# Fitting a helical minibinder to the CorA magnesium transporter

A tryptophan sat partway along the long, largely hydrophobic helix that formed most of this site, with a charged stretch toward one end and a tyrosine on a second helix near the other. The target was the magnesium transporter CorA from Actinomycetota, and the binder was a 74-residue, two-helix design.

Target sequence: MSQVSNRLNRVMKSLTSWGAIILVPTLIAGIYGMNFRHMPELSWRFGYPFALGAMAITAGALYVAFKRRDWL

Starting binder: DKKAIKLVLKFLEISAETIKKKVKKALKVIKEELKKNPDEAKFIKKKEKEVKDFSKFHLSPIGTAYNIVAAQLQ

Predicted structure:
Amino acid sequence: MSQVSNRLNRVMKSLTSWGAIILVPTLIAGIYGMNFRHMPELSWRFGYPFALGAMAITAGALYVAFKRRDWL
Amino acid sequence: DKKAIKLVLKFLEISAETIKKKVKKALKVIKEELKKNPDEAKFIKKKEKEVKDFSKFHLSPIGTAYNIVAAQLQ
């Protein structure tokens, strides 16, 4: 009756997982880019190192979580 | 500070390439499954639409973020 292959399911999982890993740092980069335009003094205190750190941590955590579940 | 901006731009470029590669692979698998299981064509075509919508959903924010961050170099 419903015979969708495991291959299709695995590819859909992989696609969703990589999308999640990429989406969060993308949003962080966009938000910080917009904030630097409006509040340049704040950029010196919280700057690109803070944004880069947040991006690396969220991407790394999601990668490890999906890797442990074999969704990648 | 220019180095950090360039690192972010490189990440966004690689991210767009990754999404495109994964979408291309998913569409290829969908095409093969449609030939294998023609009785389930409606369900498989629904998955095809989901992949195409996924592509737009992720590539549009990447492009927007790229343009915002690239403006910092100018």
């Amino acid at each position: 009756m419903s015979q969708v292959s495991n291959r299709l399911n695995r590819v859909m999982k992989s696609l969703t997982s990589w999308g999640a890993i990429i989406l969060v740092p993308t949003l962080i980069a966009g938000i910080y880019g917009m904030n630097f335009r409006h509040m340049p003094e704040l950029s010196w205190r919280f700057g690109y190192p803070f944004a880069l750190g947040a991006m690396a941590i969220t991407a790394g955590a999601l990668y490890v979580a999906f890797k442990r579940r074999d969704w990648l | 500070d220019k180095k950090a901006i360039k690192l972010v731009l490189k990440f966004l470029e690689i991210s767009a390439e990754t999404i495109k590669k994964k979408v291309k692979k998913a569409l290829k698998v969908i095409k093969e499954e449609l030939k294998k299981n023609p009785d389930e064509a409606k369900f498989i075509k629904k998955k095809e639409k989901e992949v195409k919508d996924f592509s737009k959903f992720h590539l549009s924010p990447i492009g927007t973020a790229y343009n915002i961050v690239a403006a910092q170099l100018q």

All structures and changes in binding described here were computed by a model, not measured. Substitutions were always in the binder, and each candidate was made from and compared with the current lead, initially the starting design.

## The two ends of the site

Q72N had essentially no predicted effect. The binder's Gln72 had only grazed the target's Gly33, Phe36, Arg37 and Tyr48. The shorter asparagine settled against Phe36, but the starting design remained the lead.

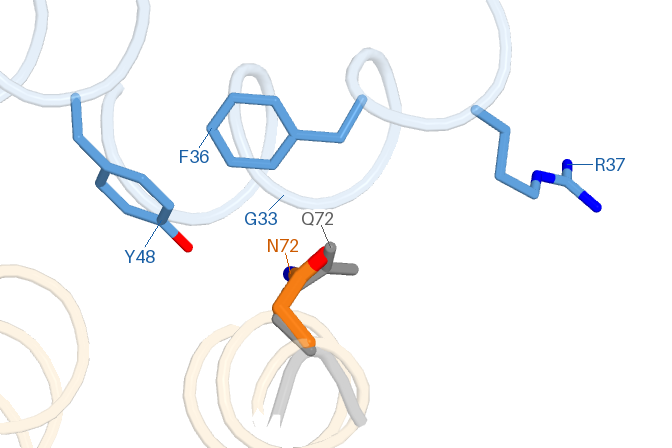
Q72N beside target Gly33, Phe36, Arg37 and Tyr48, with the old side chain gray, the new one orange and target residues blue. Throughout, dashed lines are the polar contacts of just the one model drawn; the text counts only contacts that most of the models share.

N37H left the modelled interaction about the same. This loop position went from brushing the target's Gln3 to resting on Val4, while the binder's His58 lost its hydrogen bond to the backbone of target Gly19.

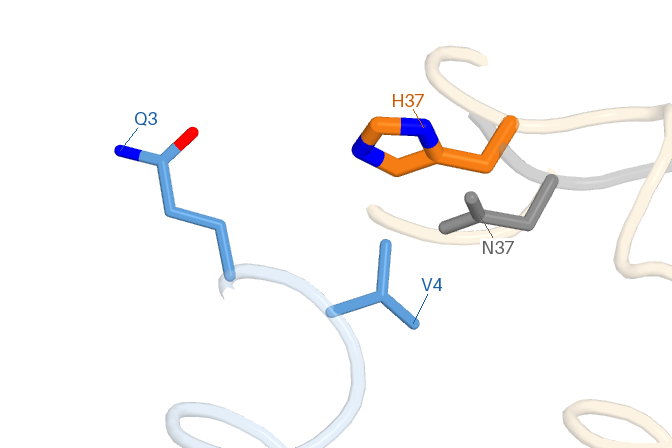
N37H near target Gln3 and Val4.

With F43W, F54D and Q72Y together, the modelled interaction became much weaker. No reliable binding arrangement emerged, so the new contacts could not be read. The binder's Phe54 had lain against target Leu15 and Gly19, and a carboxylate on that nonpolar surface was a plausible culprit, though either enlarged side chain could have contributed.

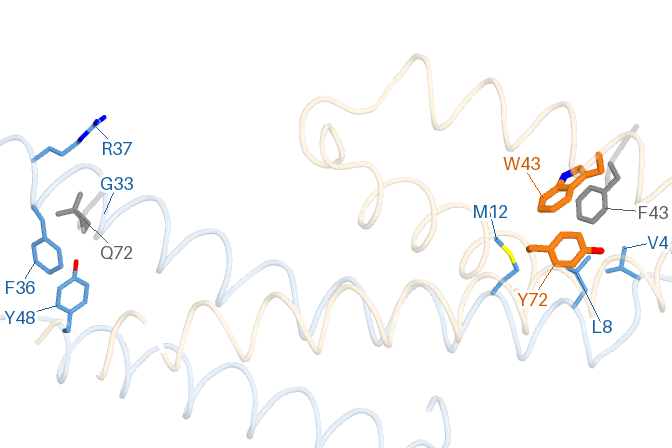
Q72Y and F43W laid onto the earlier design's pose, with target Val4, Leu8, Met12, Gly33, Phe36, Arg37 and Tyr48.

## Along the target's long helix

The predicted effect of L12T, F54Y and Q72F was negative. The binder's Tyr54 kept the old ring contacts and hydrogen-bonded to the backbone of target Leu15 and Gly19, while Phe72 lay against target Gly33, Phe36 and Arg37. However, the small, polar threonine lost the leucine's hold on target Thr26, which may have outweighed those additions.

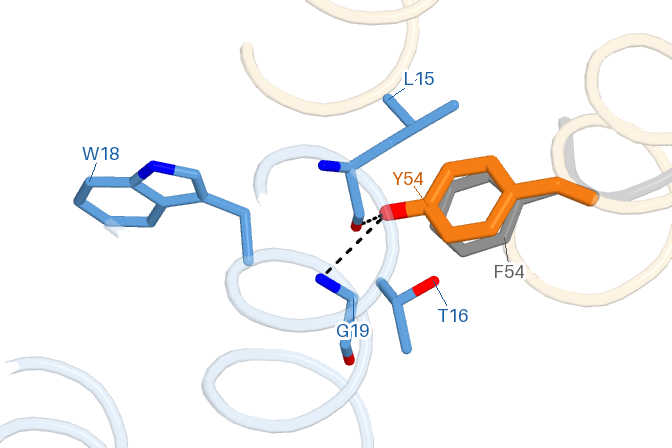
F54Y against target Leu15, Thr16, Trp18 and Gly19.

Combining A26V, N37H and F43K made no real difference to the prediction. Valine reached the target's Val11 and Leu15 more fully than alanine had, histidine only skimmed target Val4, and lysine gave up the phenylalanine's contact there. A gain and a loss may have cancelled.

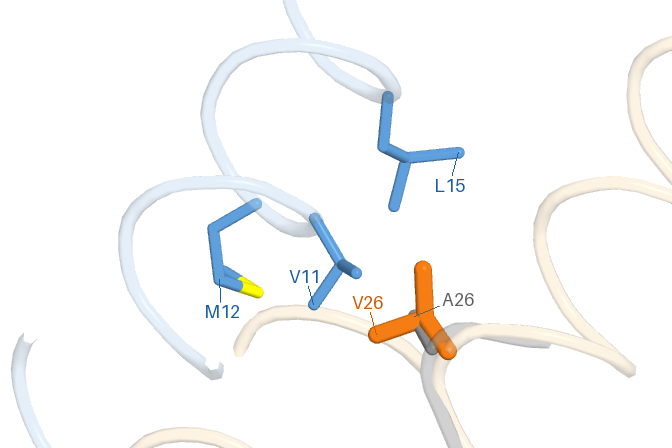
A26V facing target Val11, Met12 and Leu15.

S15G strengthened the modelled interaction and became the current lead. Serine had pressed against the target's Ile22, which glycine hardly reached. Farther along, the binder's Leu7 and Val8 picked up target Leu52, and Val8 also met Tyr48, although some contacts elsewhere disappeared. Glycine usually costs helix stability, but removing a polar side chain here probably let the helices settle more snugly.

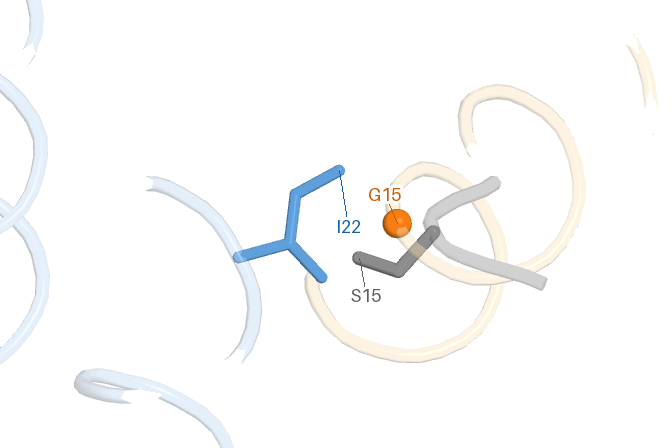
S15G opposite target Ile22.

For F43Y, P61K and I68A, the predicted effect was positive, and all three were carried forward. The binder's Tyr43 stayed against target Leu8 and added a hydrogen bond to Asn9, something phenylalanine's ring could not supply. Lysine kept proline's contact with target Leu23 and should suit a helix better. Alanine retained target Gly33 but let go of Met34. No substitution was tested alone, so the credit stayed shared.

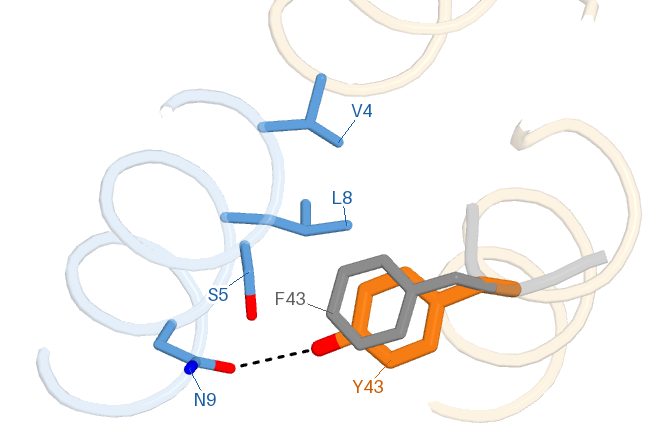
F43Y among target Val4, Ser5, Leu8 and Asn9.

## The second target helix and the Arg7 patch

The modelled interaction weakened with I5N, V23Y and E50W. Asparagine stayed on the target's Tyr48 and added a hydrogen bond, tyrosine remained at the fringe of target Leu15, and tryptophan met target Met12 as glutamate had. Meanwhile, the binder's Ala4 lost target Pro49, and its Leu7 and Val8 lost Leu52. That loosened hydrophobic packing may explain the decline.

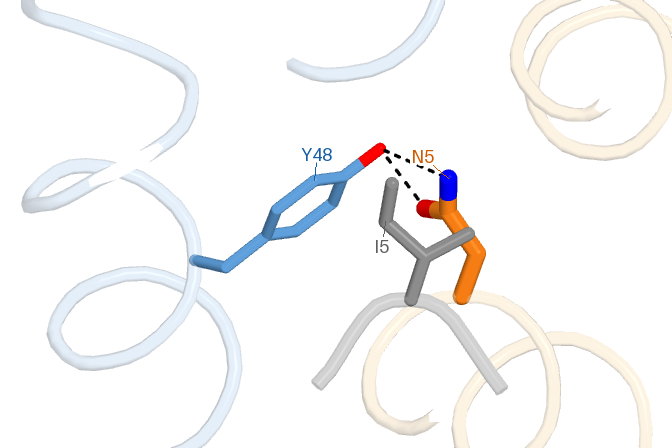
I5N beside target Tyr48.

V8K, L12V and E32I had a strongly negative predicted effect. The binder's Val8 had nestled against target Leu52 and Met55, whereas lysine only brushed Tyr32 and Leu52. Shortening Leu12 to valine kept target Thr26 but lost Ala29, and isoleucine abolished Glu32's salt bridge with target Arg7. Each substitution removed a suitable pairing, so any or all could have mattered.

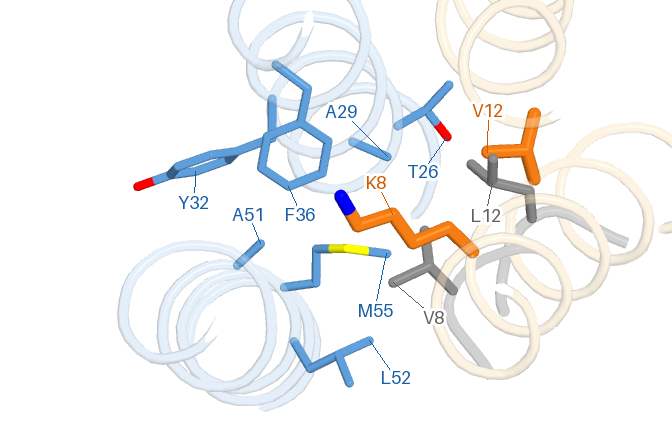
V8K and L12V with target Thr26, Ala29, Tyr32, Phe36, Leu52 and Met55.

V29L, I30Q and E33A made the modelled interaction weaker. Leucine, though larger, made poorer contact with the target's Arg7 and Val11 than valine had, and position 30 remained marginal to target Leu8. Alanine removed the binder's Glu33 salt bridge to Arg7, and the one from Glu32 vanished too. Leaving the arginine without acidic partners was a likely cost.

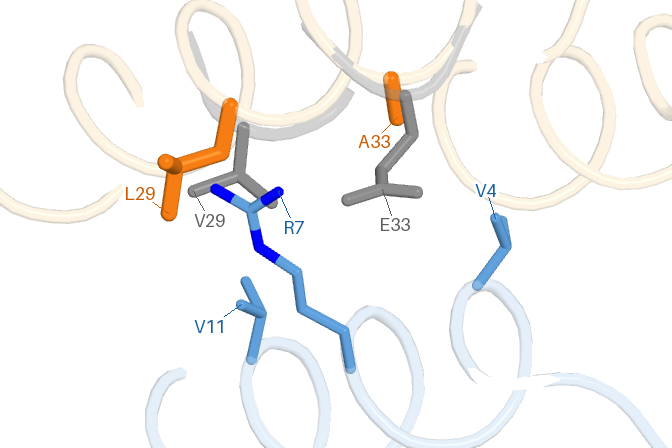
V29L and E33A near target Val4, Arg7 and Val11.

## Around target Gly33 and Met55

The prediction held steady for K21E, N37H and Q72N, and the lead was unchanged. Binder position 21 had no lasting target contact with either charge, and histidine sat on target Val4 as asparagine had. Asn72 preserved the hydrogen bond that Gln72 now made to the backbone of target Gly33, and turned a packing contact with Tyr48 into a hydrogen bond.

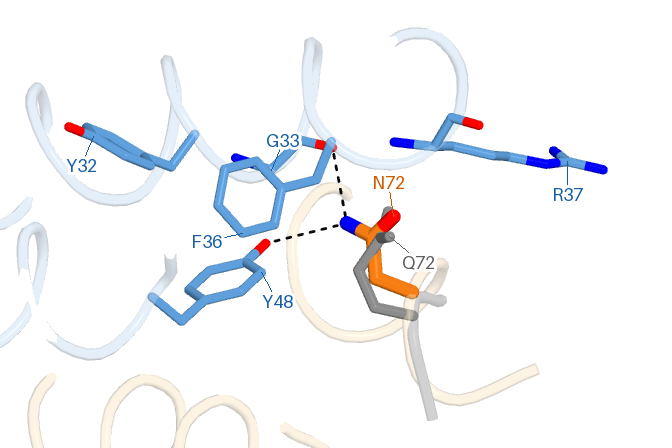
Q72N among target Tyr32, Gly33, Phe36, Arg37 and Tyr48.

A negative predicted effect followed F11M, I62M and A68E. The binder's Phe11 had spanned both target helices through Pro25, Met55 and Ala56, but methionine reached only Leu52 and Met55. Met62 kept isoleucine's contacts with target Ile22 and Thr26, while Glu68 put a charge against target Gly33 and Met34. The lost aromatic bridge and the added charge were both reasonable suspects.

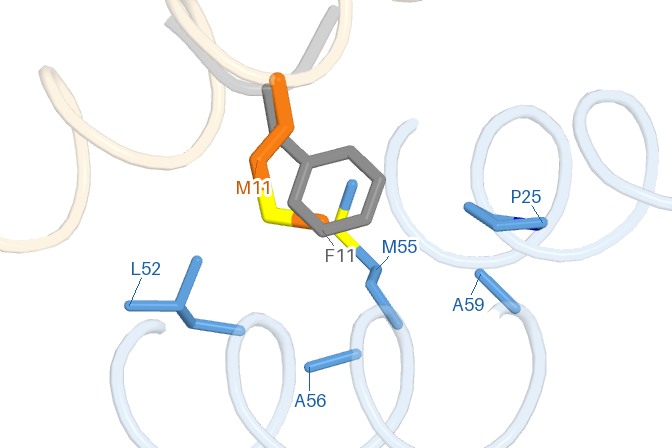
F11M beside target Pro25, Leu52, Met55, Ala56 and Ala59.

## The rim and the central groove

K46E was neutral in the model. Neither lysine nor glutamate engaged the target steadily, so the reversed charge apparently had nothing to act on.

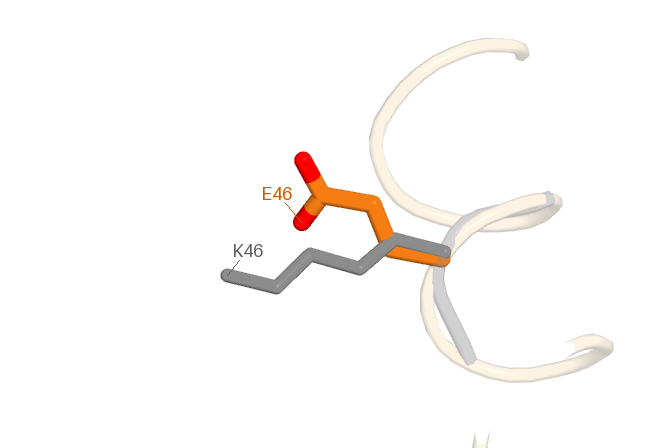
K46E, with no target residue close enough to draw.

With L7G, K31R and Q72N, the modelled interaction grew stronger, making this candidate the current lead. Glycine gave up most of leucine's contact with target Leu52, position 31 stayed clear of the target, and Asn72 again hydrogen-bonded to target Tyr48 and the Gly33 backbone. Since Q72N had brought no gain in earlier candidates, those bonds were not an obvious explanation, and the contacts left the improvement unaccounted for.

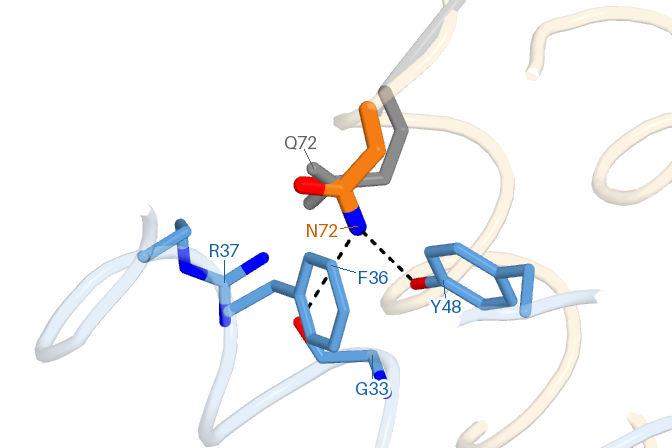
Q72N with target Gly33, Phe36, Arg37 and Tyr48.

N37H, tried alone on this lead, produced no appreciable predicted change. Both side chains rested on the target's Val4, so the ring seemed to add nothing.

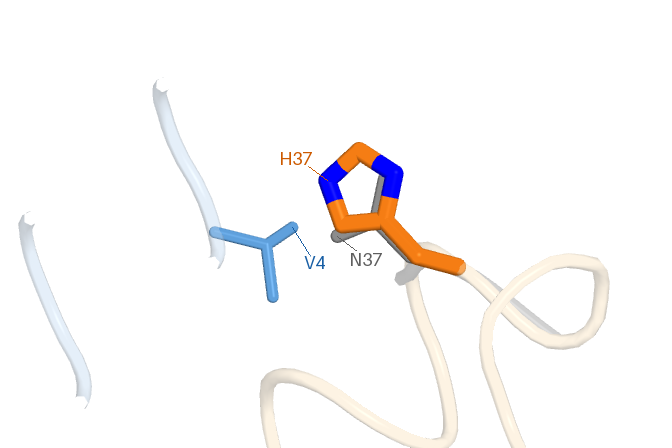
N37H next to target Val4.

The modelled interaction was similarly unmoved by K52Y. Neither residue held any contact with the target, and the binder's Phe11 slipping off target Ala59 carried no evident penalty.

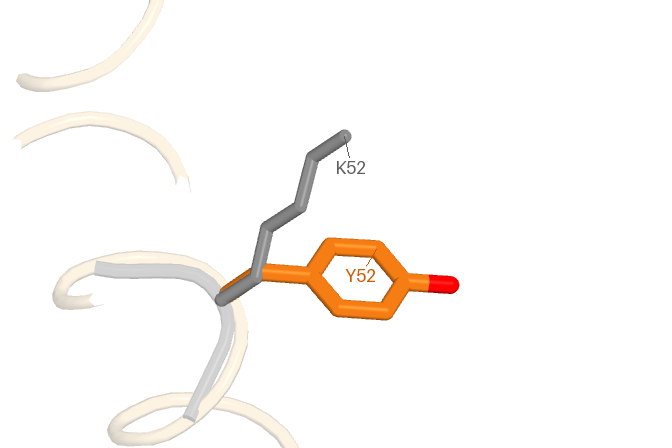
K52Y, with no target residue near enough to show.

I62F had a negative predicted effect. Isoleucine had fitted against the target's Ile22 and Thr26, whereas phenylalanine only skimmed Thr26, and the binder's Thr18 lost Ile22 as well. The rigid ring was probably too bulky or poorly shaped for this groove.

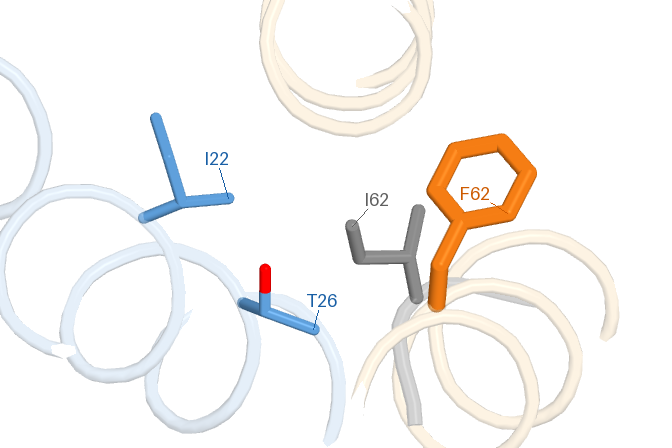
I62F by target Ile22 and Thr26.

D1S, K10E and N37H together left the prediction level. Serine dropped aspartate's glancing contact with target Tyr48 and Pro49, position 10 remained out of contact, and histidine again rested on target Val4. The lead stayed in place.

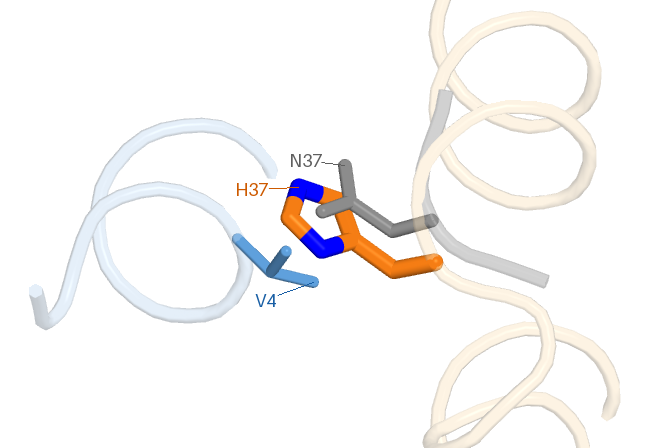
N37H alongside target Val4.

## The interface as a whole

The best design carried L7G, S15G, K31R, F43Y, P61K, I68A and Q72N. Its modelled interaction was much stronger than that of the starting design, and its interface was predicted with confidence.

Final binder: DKKAIKGVLKFLEIGAETIKKKVKKALKVIREELKKNPDEAKYIKKKEKEVKDFSKFHLSKIGTAYNAVAANLQ

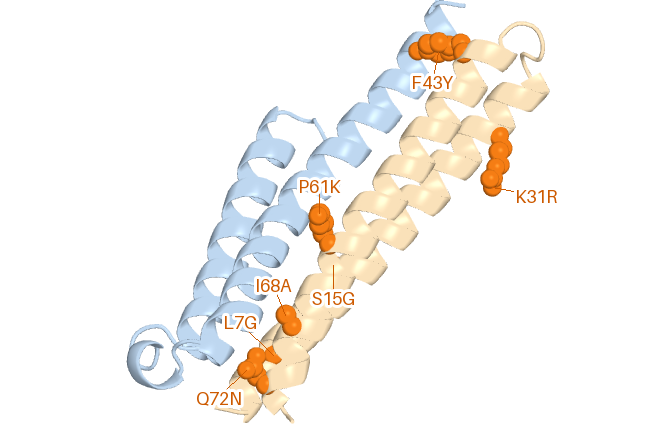
The final complex, with the target pale blue, the binder pale orange and side chains that differ from the start as orange spheres.

The predictions favored a long, closely fitted hydrophobic face. On the binder's first helix, that meant nonpolar Ile5 and Val8 against target Tyr48, Leu52 and Met55, aromatic Phe11 bridging the target helices, and Leu12 reaching Thr26 and Ala29. On the second, Phe54 covered target Leu15 and Gly19, and branched Ile62 fitted Ile22 and Thr26. Glycine was preferred to serine at binder position 15, the only gain traced to a single substitution. Small residues at 7 and 68 appeared in improved candidates, though only in combination.

Polar partners sat at the ends. The binder's Glu32 and Glu33 paired with target Arg7, with Val29 packed alongside. Its Tyr43 hydrogen-bonded to target Ser5 and Asn9, and its Asn72 to Tyr48 and the Gly33 backbone. Binder positions 37, 46 and 52 tolerated the substitutions tried.

The predictions argued against an aromatic ring at binder position 62. Less certainly, because those substitutions came in groups, they also disfavored charges at 8, 54 or 68, shorter side chains at 12, losing the ring at 11, and removing the glutamates facing target Arg7.